# A nanobody against a bacterial carboxymuconolactone decarboxylase

Target sequence: MSRYENYSGRIVPRSAPFPDDIQQALDAIMRGNPPLVLFTTLARDPRLFFKFFAAGLLDRGNLTIRQREIVIDRITAQCGAEYEWGVHVATFAEAARLSGEQIRSLTSGTPDDTCWTDSERLLIRLCDSLHADCDVPEQLWDQLATTFTPEAILELLMLAGNYRTVSYLVRSLRLPTEPGAASFADYSGDTAGCTA

Starting binder, numbered sequentially rather than by an antibody scheme: QVQLVESGGGLVQAGGSLRLSCAASRRTSSLNTVAWFRQAPGKEREFVAKILTYDGVTTYGDSVKGRFTISRDKGKNTVYLQMDSLKPEDTAVYYCAAFDYRESFGFIVSTTYWGQGTQVTVSS

Folding the sequences together gives this model.
């Protein structure tokens, strides 16, 4: 049952049958749909699989879906992690109320683009600072501390770090993108229509 | 749960045009992406074009860029592929696909729907 014979990634994902605990988790969640390749790759080691998902931050917490997706989409785009960026845009852009202009801005733009509120610009600056320096300078910290609760700031930092980890996985393992997910090309020159 | 029906295929001379249609059932409300793929005999299925339903963004495969146009009726569940300047290399079965990405219990889940395909033959 190994249907990965022409698989382009560096580590061949695990094929069914999965260990019982992984199979139960996949059955409850995927409801008969094939799991994403990231999941079947991690399924090679049950300990890593469950630790990865236990650390997930897509549950209800201190951030709105919009705030969360701004961070995720910015970090994954900065890391060139089209695989993860693409499934997130496809899954959450509507729920996060992110316009095509805003998605393009997260992918290749700057926090100074005119499509953002002041607090949203802080999130993008946070991502940029973490990407460049793995740190937050004093002036940006003061702005964040004025705008967000301590618990939200903790979650923002953890979220950015988690999706950098995901970016390492999807990039270094050369995961092929998932069918029908968004691609960077969707939001580059093709969307440069520059209409409001 | 979603049915996709392609139409508009046929035989056409090189340089000609065809318009394919993909009609989704009335119950589809959460399709994130609709796409066209094609498969020539002895070859792997090839991406042709896609449209993101949320904001209408379109993307094309390199071999068809500039010649094919994907579009969607606003407020309807029908997607079109306008194929101009057809070449014999465009001969294939063309498939409509729809992709539904959603979140379930902290996981991203995808359901893929395929049509049965429509034959396009471009004579030289």
């Amino acid at each position: 049952m190994s249907r990965y014979e022409n698989y382009s990634g560096r580590i061949v994902p695990r094929s069914a049958p999965f260990p019982d605990d992984i199979q139960q988790a996949l059955d409850a969640i995927m409801r008969g749909n094939p799991p994403l390749v990231l999941f079947t790759t991690l399924a090679r080691d049950p300990r890593l699989f469950f630790k990865f998902f236990a650390a997930g931050l897509l549950d209800r917490g201190n951030l709105t879906i919009r705030q969360r997706e701004i961070v995720i989409d910015r970090i994954t785009a900065q890391c060139g992690a089209e695989y993860e960026w693409g499934v997130h845009v496809a899954t959450f852009a509507e729920a996060a109320r992110l316009s095509g202009e805003q998605i393009r801005s997260l992918t290749s733009g700057t926090p100074d683009d005119t499509c953002w509120t002041d607090s949203e610009r802080l999130l993008i600056r946070l991502c940029d600072s973490l990407h460049a320096d793995c740190d937050v300078p004093e002036q940006l910290w003061d702005q964040l501390a004025t705008t967000f609760t301590p618990e939200a700031i903790l979650e923002l930092l953890m979220l950015a770090g988690n999706y950098r980890t995901v970016s390492y996985l999807v990039r270094s393992l050369r995961l092929p993108t998932e069918p029908g997910a968004a691609s960077f090309a969707d939001y580059s020159g093709d969307t440069a229509g520059c209409t409001a | 749960q979603v049915q996709l029906v392609e139409s508009g295929g046929g035989l056409v001379q090189a340089g000609g045009s065809l318009r394919l249609s993909c009609a989704a059932s009335r119950r589809t409300s959460s399709l994130n992406t609709v796409a066209w793929f094609r498969q020539a005999p002895g070859k792997e299925r090839e991406f042709v074009a896609k449209i993101l339903t949320y904001d209408g963004v379109t993307t094309y495969g390199d071999s068809v860029k500039g010649r094919f146009t994907i579009s969607r009726d606003k407020g309807k569940n029908t997607v079109y592929l306008q194929m101009d300047s057809l070449k014999p290399e465009d001969t294939a079965v063309y498939y409509c696909a729809a992709f539904d990405y959603r979140e379930s219990f902290g996981f991203i889940v995808s359901t893929t729907y395929w049509g049965q395909g429509t034959q396009v033959t471009v004579s030289s």

All structures and binding outcomes here are predictions from a modeled interface, not measurements.

## CDR3 and CDR2 side chains

What does the binder mutation S104V do in CDR3?

Prediction: The design is expected to enhance affinity and becomes the running best. Serine only grazes target I29, whereas valine packs against it, and binder F107 gains contact with target M30 and F49. A nonpolar side chain probably suits this greasy patch better than a hydroxyl.

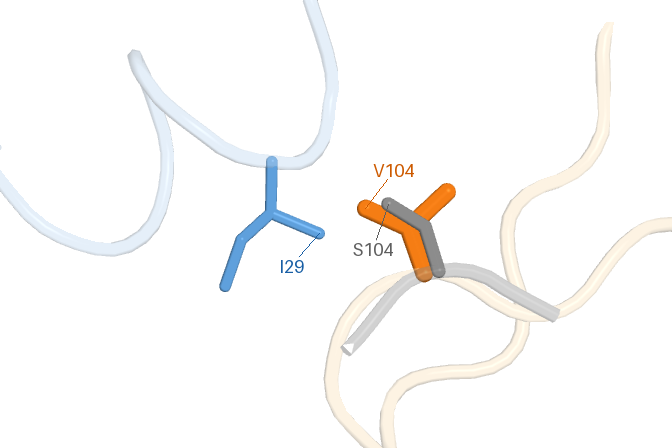
S104V beside target I29, with the old side chain in gray, the new one in orange and target residues in blue. Only one of the repeated predictions is pictured each time, with dashes for its possible hydrogen bonds; the discussion ignores those that don't recur across predictions.

How does Y54L in CDR2 fare together with F107Y in CDR3?

Prediction: The pair is predicted to bind worse and is dropped. Binder Y54 packs against target A93, E94 and L98 and hydrogen-bonds to the L98 backbone, but leucine retains only E94. At 107, tyrosine keeps target I29, M30, F39 and F53 but loses F49, and binder V57 slips off target Y187. The lost hydrogen bond or a hydroxyl among nonpolar residues could each be costly.

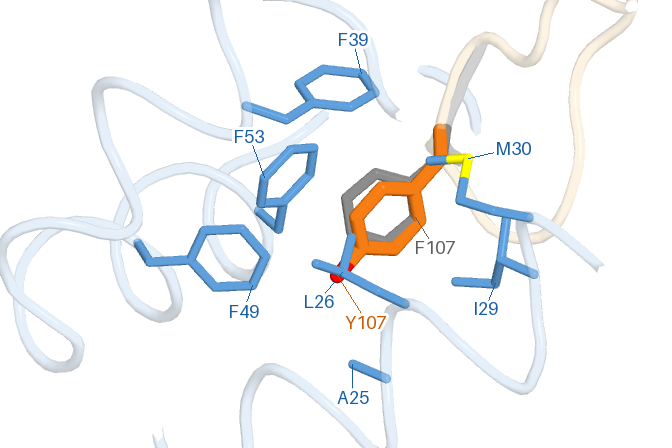
F107Y among target residues including I29, M30, F39, F49 and F53.

## CDR1

What follows from N32T?

Prediction: This design is more likely to bind, by the model, and is the new running best. Asparagine's hydrogen bond to the backbone of target A90 disappears, while threonine packs against that residue. Elsewhere, binder K50 gains a hydrogen bond to target S183, and binder F107 loses target F49. A compact side chain may fit better here, though the contacts leave the cause uncertain.

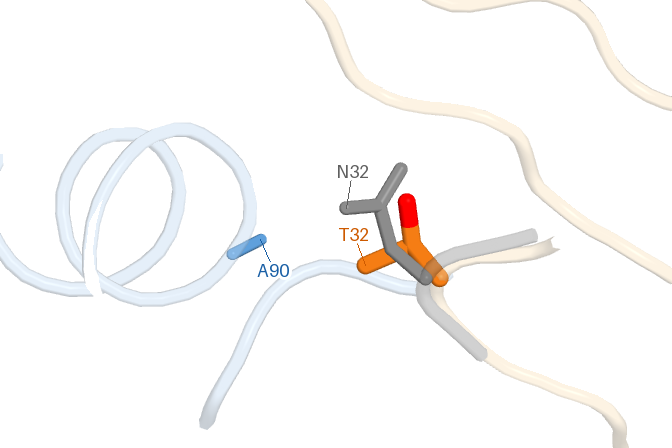
N32T next to target A90.

## Along the CDR3 loop

How does R102Y compare with the running best?

Prediction: It is expected to reduce affinity, so arginine stays. Binder R102 only brushes target N33 and T91, while tyrosine hydrogen-bonds to N33. The contacts do not explain the decline.

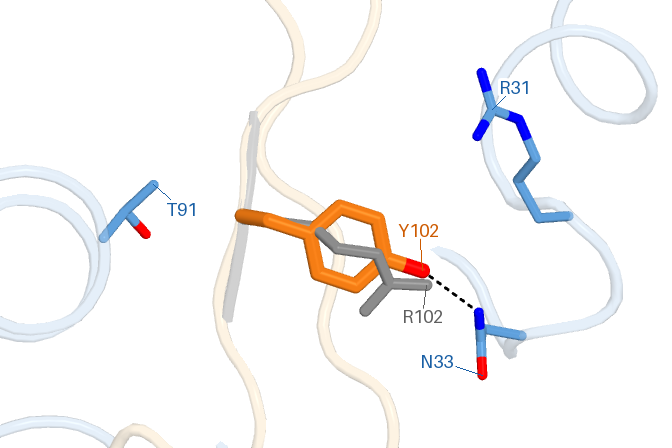
R102Y with target R31, N33 and T91.

What is the effect of F105L?

Prediction: Modeled binding is about the same, and the mutation is not kept. Phenylalanine grazes target I29 and R31, and leucine grazes only I29, so the ring seems to contribute little.

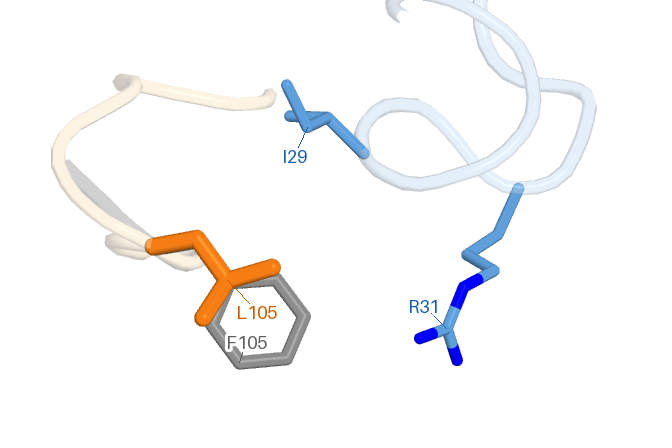
F105L near target I29 and R31.

What happens when F105R is combined with G106N?

Prediction: Expected affinity hardly moves, and the running best stands. Arginine at 105 remains peripheral, skimming target A28 and I29. Where glycine just reaches target L58, asparagine packs against L58 and D59 and hydrogen-bonds to the D59 backbone. Binder Y101 also gains packing on target P179, yet these additions bring no net benefit.

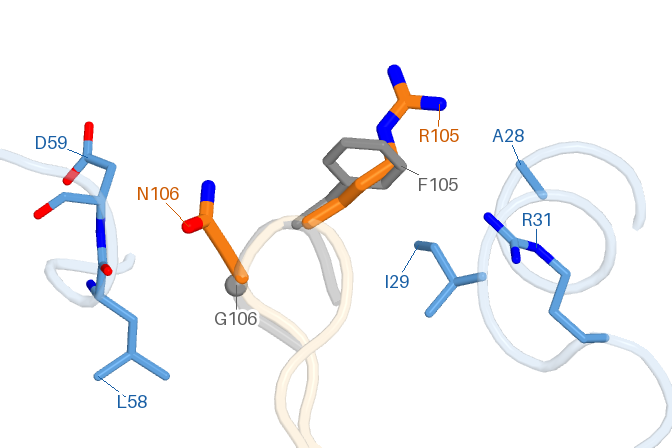
F105R and G106N with target A28, I29, R31, L58 and D59.

And when G106N is paired with S110L?

Prediction: This design is about as likely to bind, by the model, and is set aside. Binder N106 packs on target L58 and hydrogen-bonds to the backbones of L58 and D59. Leucine at 110 trades serine's faint contact with target N33 for packing on P179, and binder F107 regains target F49. The cost of stripping water from polar groups may offset the new contacts.

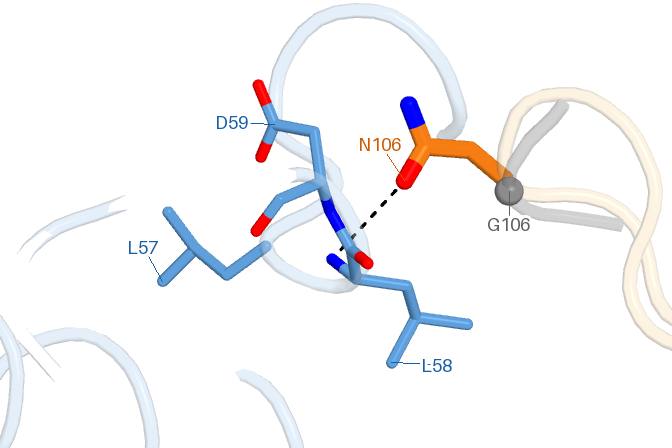
G106N beside target L57, L58 and D59.

What does S110N do alone?

Prediction: No real change in binding is predicted, so serine remains. Asparagine lightly touches target P179 as well as N33, leaving this binder position on the fringe of the interface.

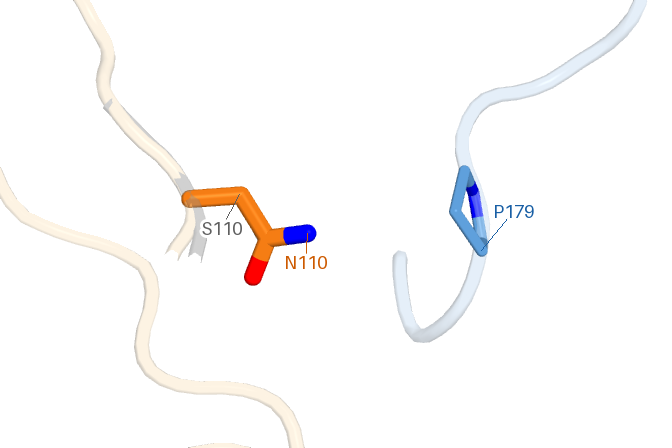
S110N near target P179.

How do R102P and I108L fare together?

Prediction: The design is far less likely to bind, by the model, and is discarded. Binder R102 makes only glancing contacts, whereas I108 nestles among target L36, V87, H88, T91 and F92. The mutant cannot be placed reliably on the target, so its contacts are unknown. Proline may distort the loop, or leucine's different branching may fit the pocket poorly.

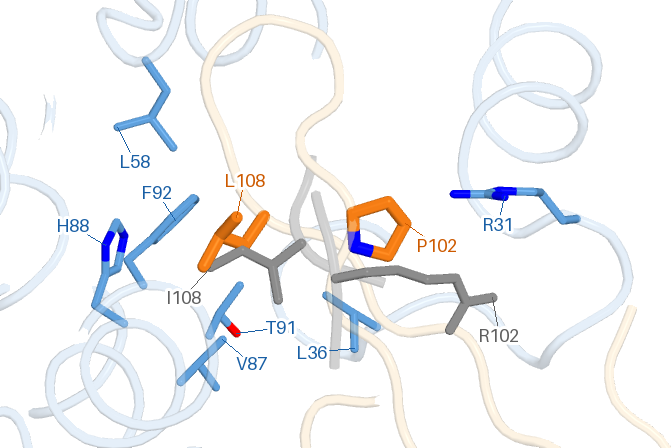
R102P and I108L with target residues including L36, V87, H88, T91 and F92.

## CDR2 and the target's C-terminal region

What comes of D55T with T59Q?

Prediction: The pair is predicted to bind better and is carried forward as the running best. Threonine at 55 preserves aspartate's hydrogen bond and packing with target Y187 and adds packing on G100. Glutamine at 59 exchanges a hydrogen bond to target D186 for one to the A185 backbone, while packing on D186. Binder Y101 gains packing on target P179, and binder K50 loses its hydrogen bonds to target A181 and S183. Removing a negative charge near acidic D186 may help, as may glutamine's reach, but neither mutation is tested alone.

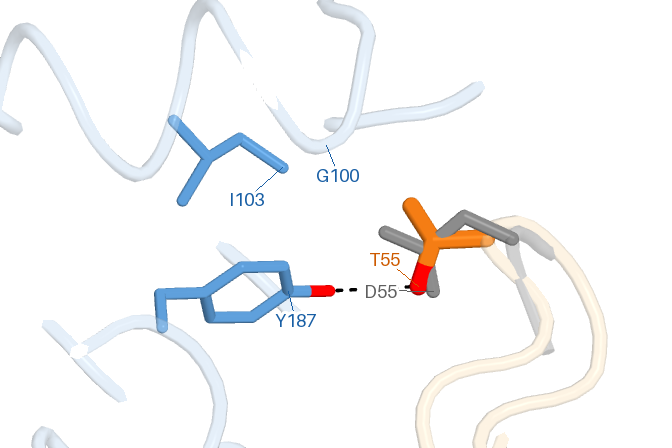
D55T with target G100, I103 and Y187.

## CDR3 and CDR2 around target residues 87–98

What does R102Y do in this updated binder?

Prediction: It is again predicted to bind worse and is not kept. Tyrosine replaces arginine's light contacts with a hydrogen bond to target N33, and binder K50 recovers its bond to the backbone of target A181. Arginine may contribute through charge or loop shape, which these contacts would not reveal.

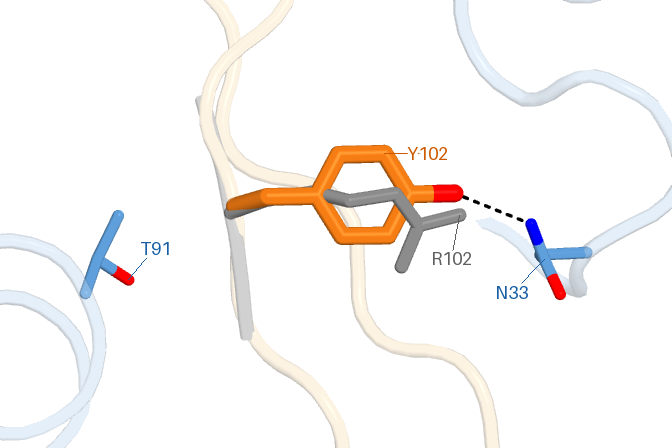
R102Y beside target N33 and T91.

How does Y54H affect binding?

Prediction: Affinity is expected to stay about level, and tyrosine is retained. Both side chains pack against target A93 and E94, and both residues hydrogen-bond to the L98 backbone. A polar ring appears sufficient here, unlike the leucine tried earlier, which lacks that bond.

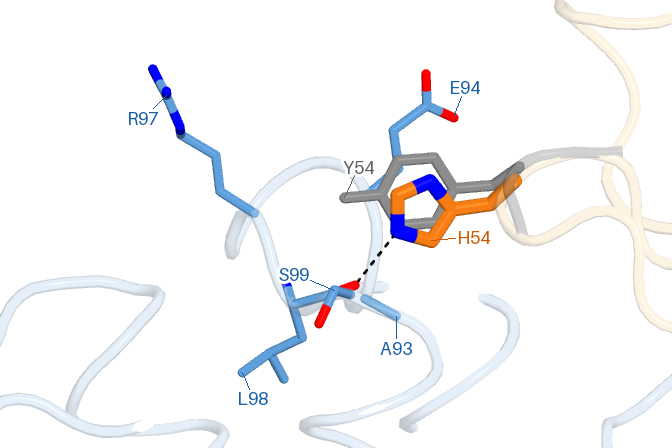
Y54H with target A93, E94, R97, L98 and S99.

What results from Q59L with I108S?

Prediction: The pair is expected to reduce affinity sharply and is dropped. No trustworthy bound arrangement emerges. Leucine cannot make a side-chain hydrogen bond to target A185, and serine is small and polar for the pocket around target L36, V87 and F92. Both designs that replace I108 fare much worse, which suggests it matters, but each carries another mutation.

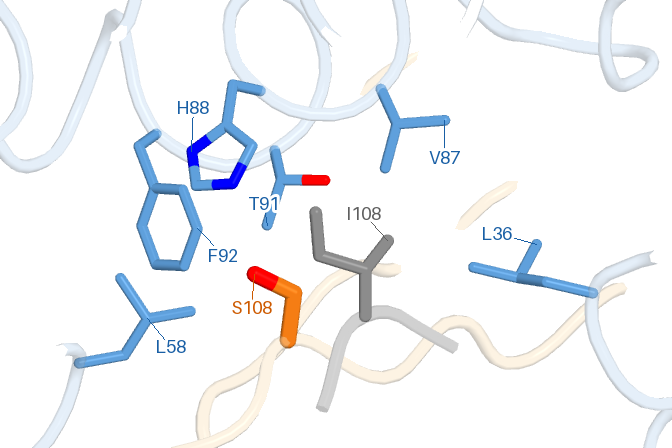
I108S with target L36, L58, V87, H88, T91 and F92.

## The nonpolar contacts of CDR3

How does F107P fare alongside V109A?

Prediction: This design is predicted to bind much worse, so neither mutation is kept. Proline retains target I29, F39 and F53 but loses M30, while alanine keeps target M30 but loses N33. Binder Y101 loses packing on target P179, although binder K50 regains its bond to target A181. Thinner packing or a backbone constrained by proline could be responsible.

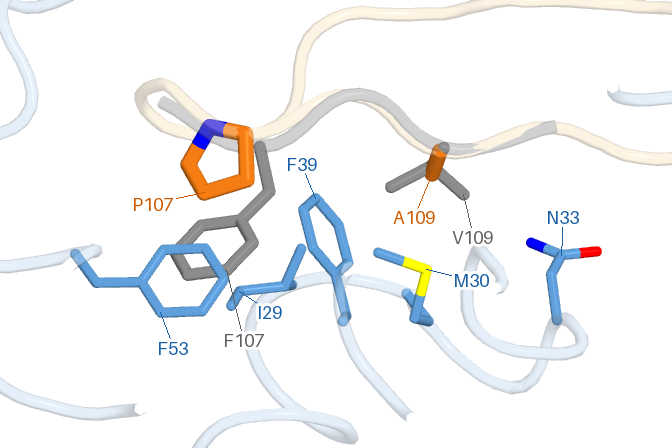
F107P and V109A with target I29, M30, N33, F39 and F53.

What changes with Y101F?

Prediction: Predicted binding is essentially unchanged, and tyrosine stays. Phenylalanine loses the hydrogen bond to the backbone of target P179, but keeps the packing on V87, A90, T91 and P179 to A181 and adds E178. The ring seems to matter more than its hydroxyl.

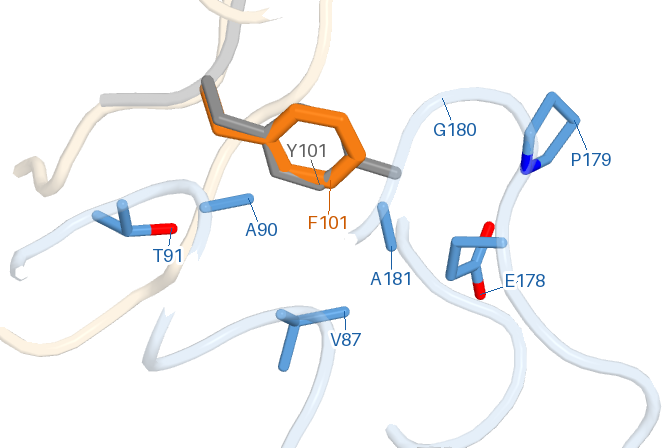
Y101F among target V87, A90, T91 and E178 to A181.

What is the effect of F107V?

Prediction: The model finds binding about equally likely, and the running best holds. Valine reaches the same target residues, I29, M30, F39 and F53. Binder F105 gains packing on target R31, while binder V104 and T111 lose theirs on target I29 and N33, respectively. Position 107 apparently does not require an aromatic ring.

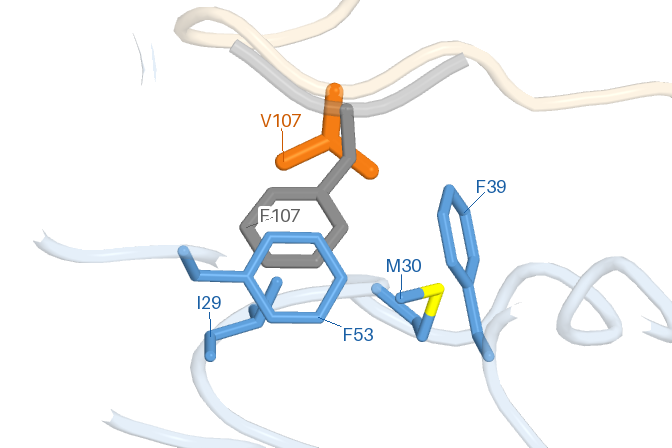
F107V with target I29, M30, F39 and F53.

## What this target wants from a binder

The best design overall carries S104V, N32T, D55T and T59Q. It is predicted to bind far better than the starting nanobody, with a confidently modeled interface.

Final sequence: QVQLVESGGGLVQAGGSLRLSCAASRRTSSLTTVAWFRQAPGKEREFVAKILTYTGVTQYGDSVKGRFTISRDKGKNTVYLQMDSLKPEDTAVYYCAAFDYREVFGFIVSTTYWGQGTQVTVSS

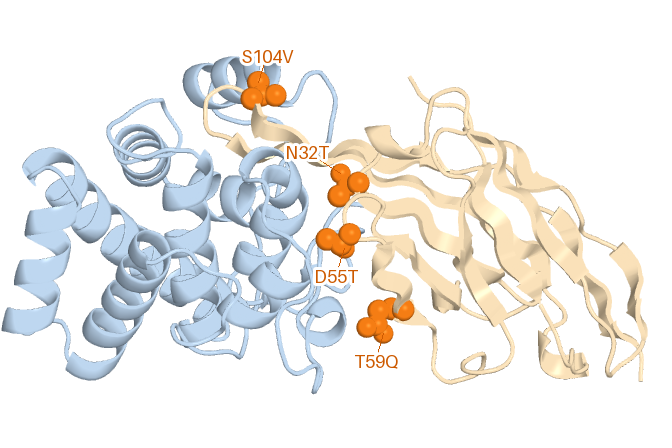
The final complex, with the target in pale blue, the binder in pale orange and side chains that differ from the start as orange spheres.

The predictions favor a nonpolar CDR3 surface: valine at 104, phenylalanine or valine at 107, and valine at 109 against the patch around target I29 and M30. They also favor keeping binder I108 in the pocket by target V87 and F92, an aromatic ring at 101 and arginine at 102.

Outside CDR3, they favor threonine at 32, a hydrogen-bonding ring at 54, and T55 with Q59 along target A185 to Y187, where binder K50 forms a salt bridge with D186. The substitutions tried at binder positions 105, 106 and 110 offer no predicted gain.

The model disfavors tyrosine at 102. Proline at 102 or 107, replacements for I108, and the mutations Y54L, Q59L, F107Y and V109A also call for caution, though the evidence against them comes only from paired mutations.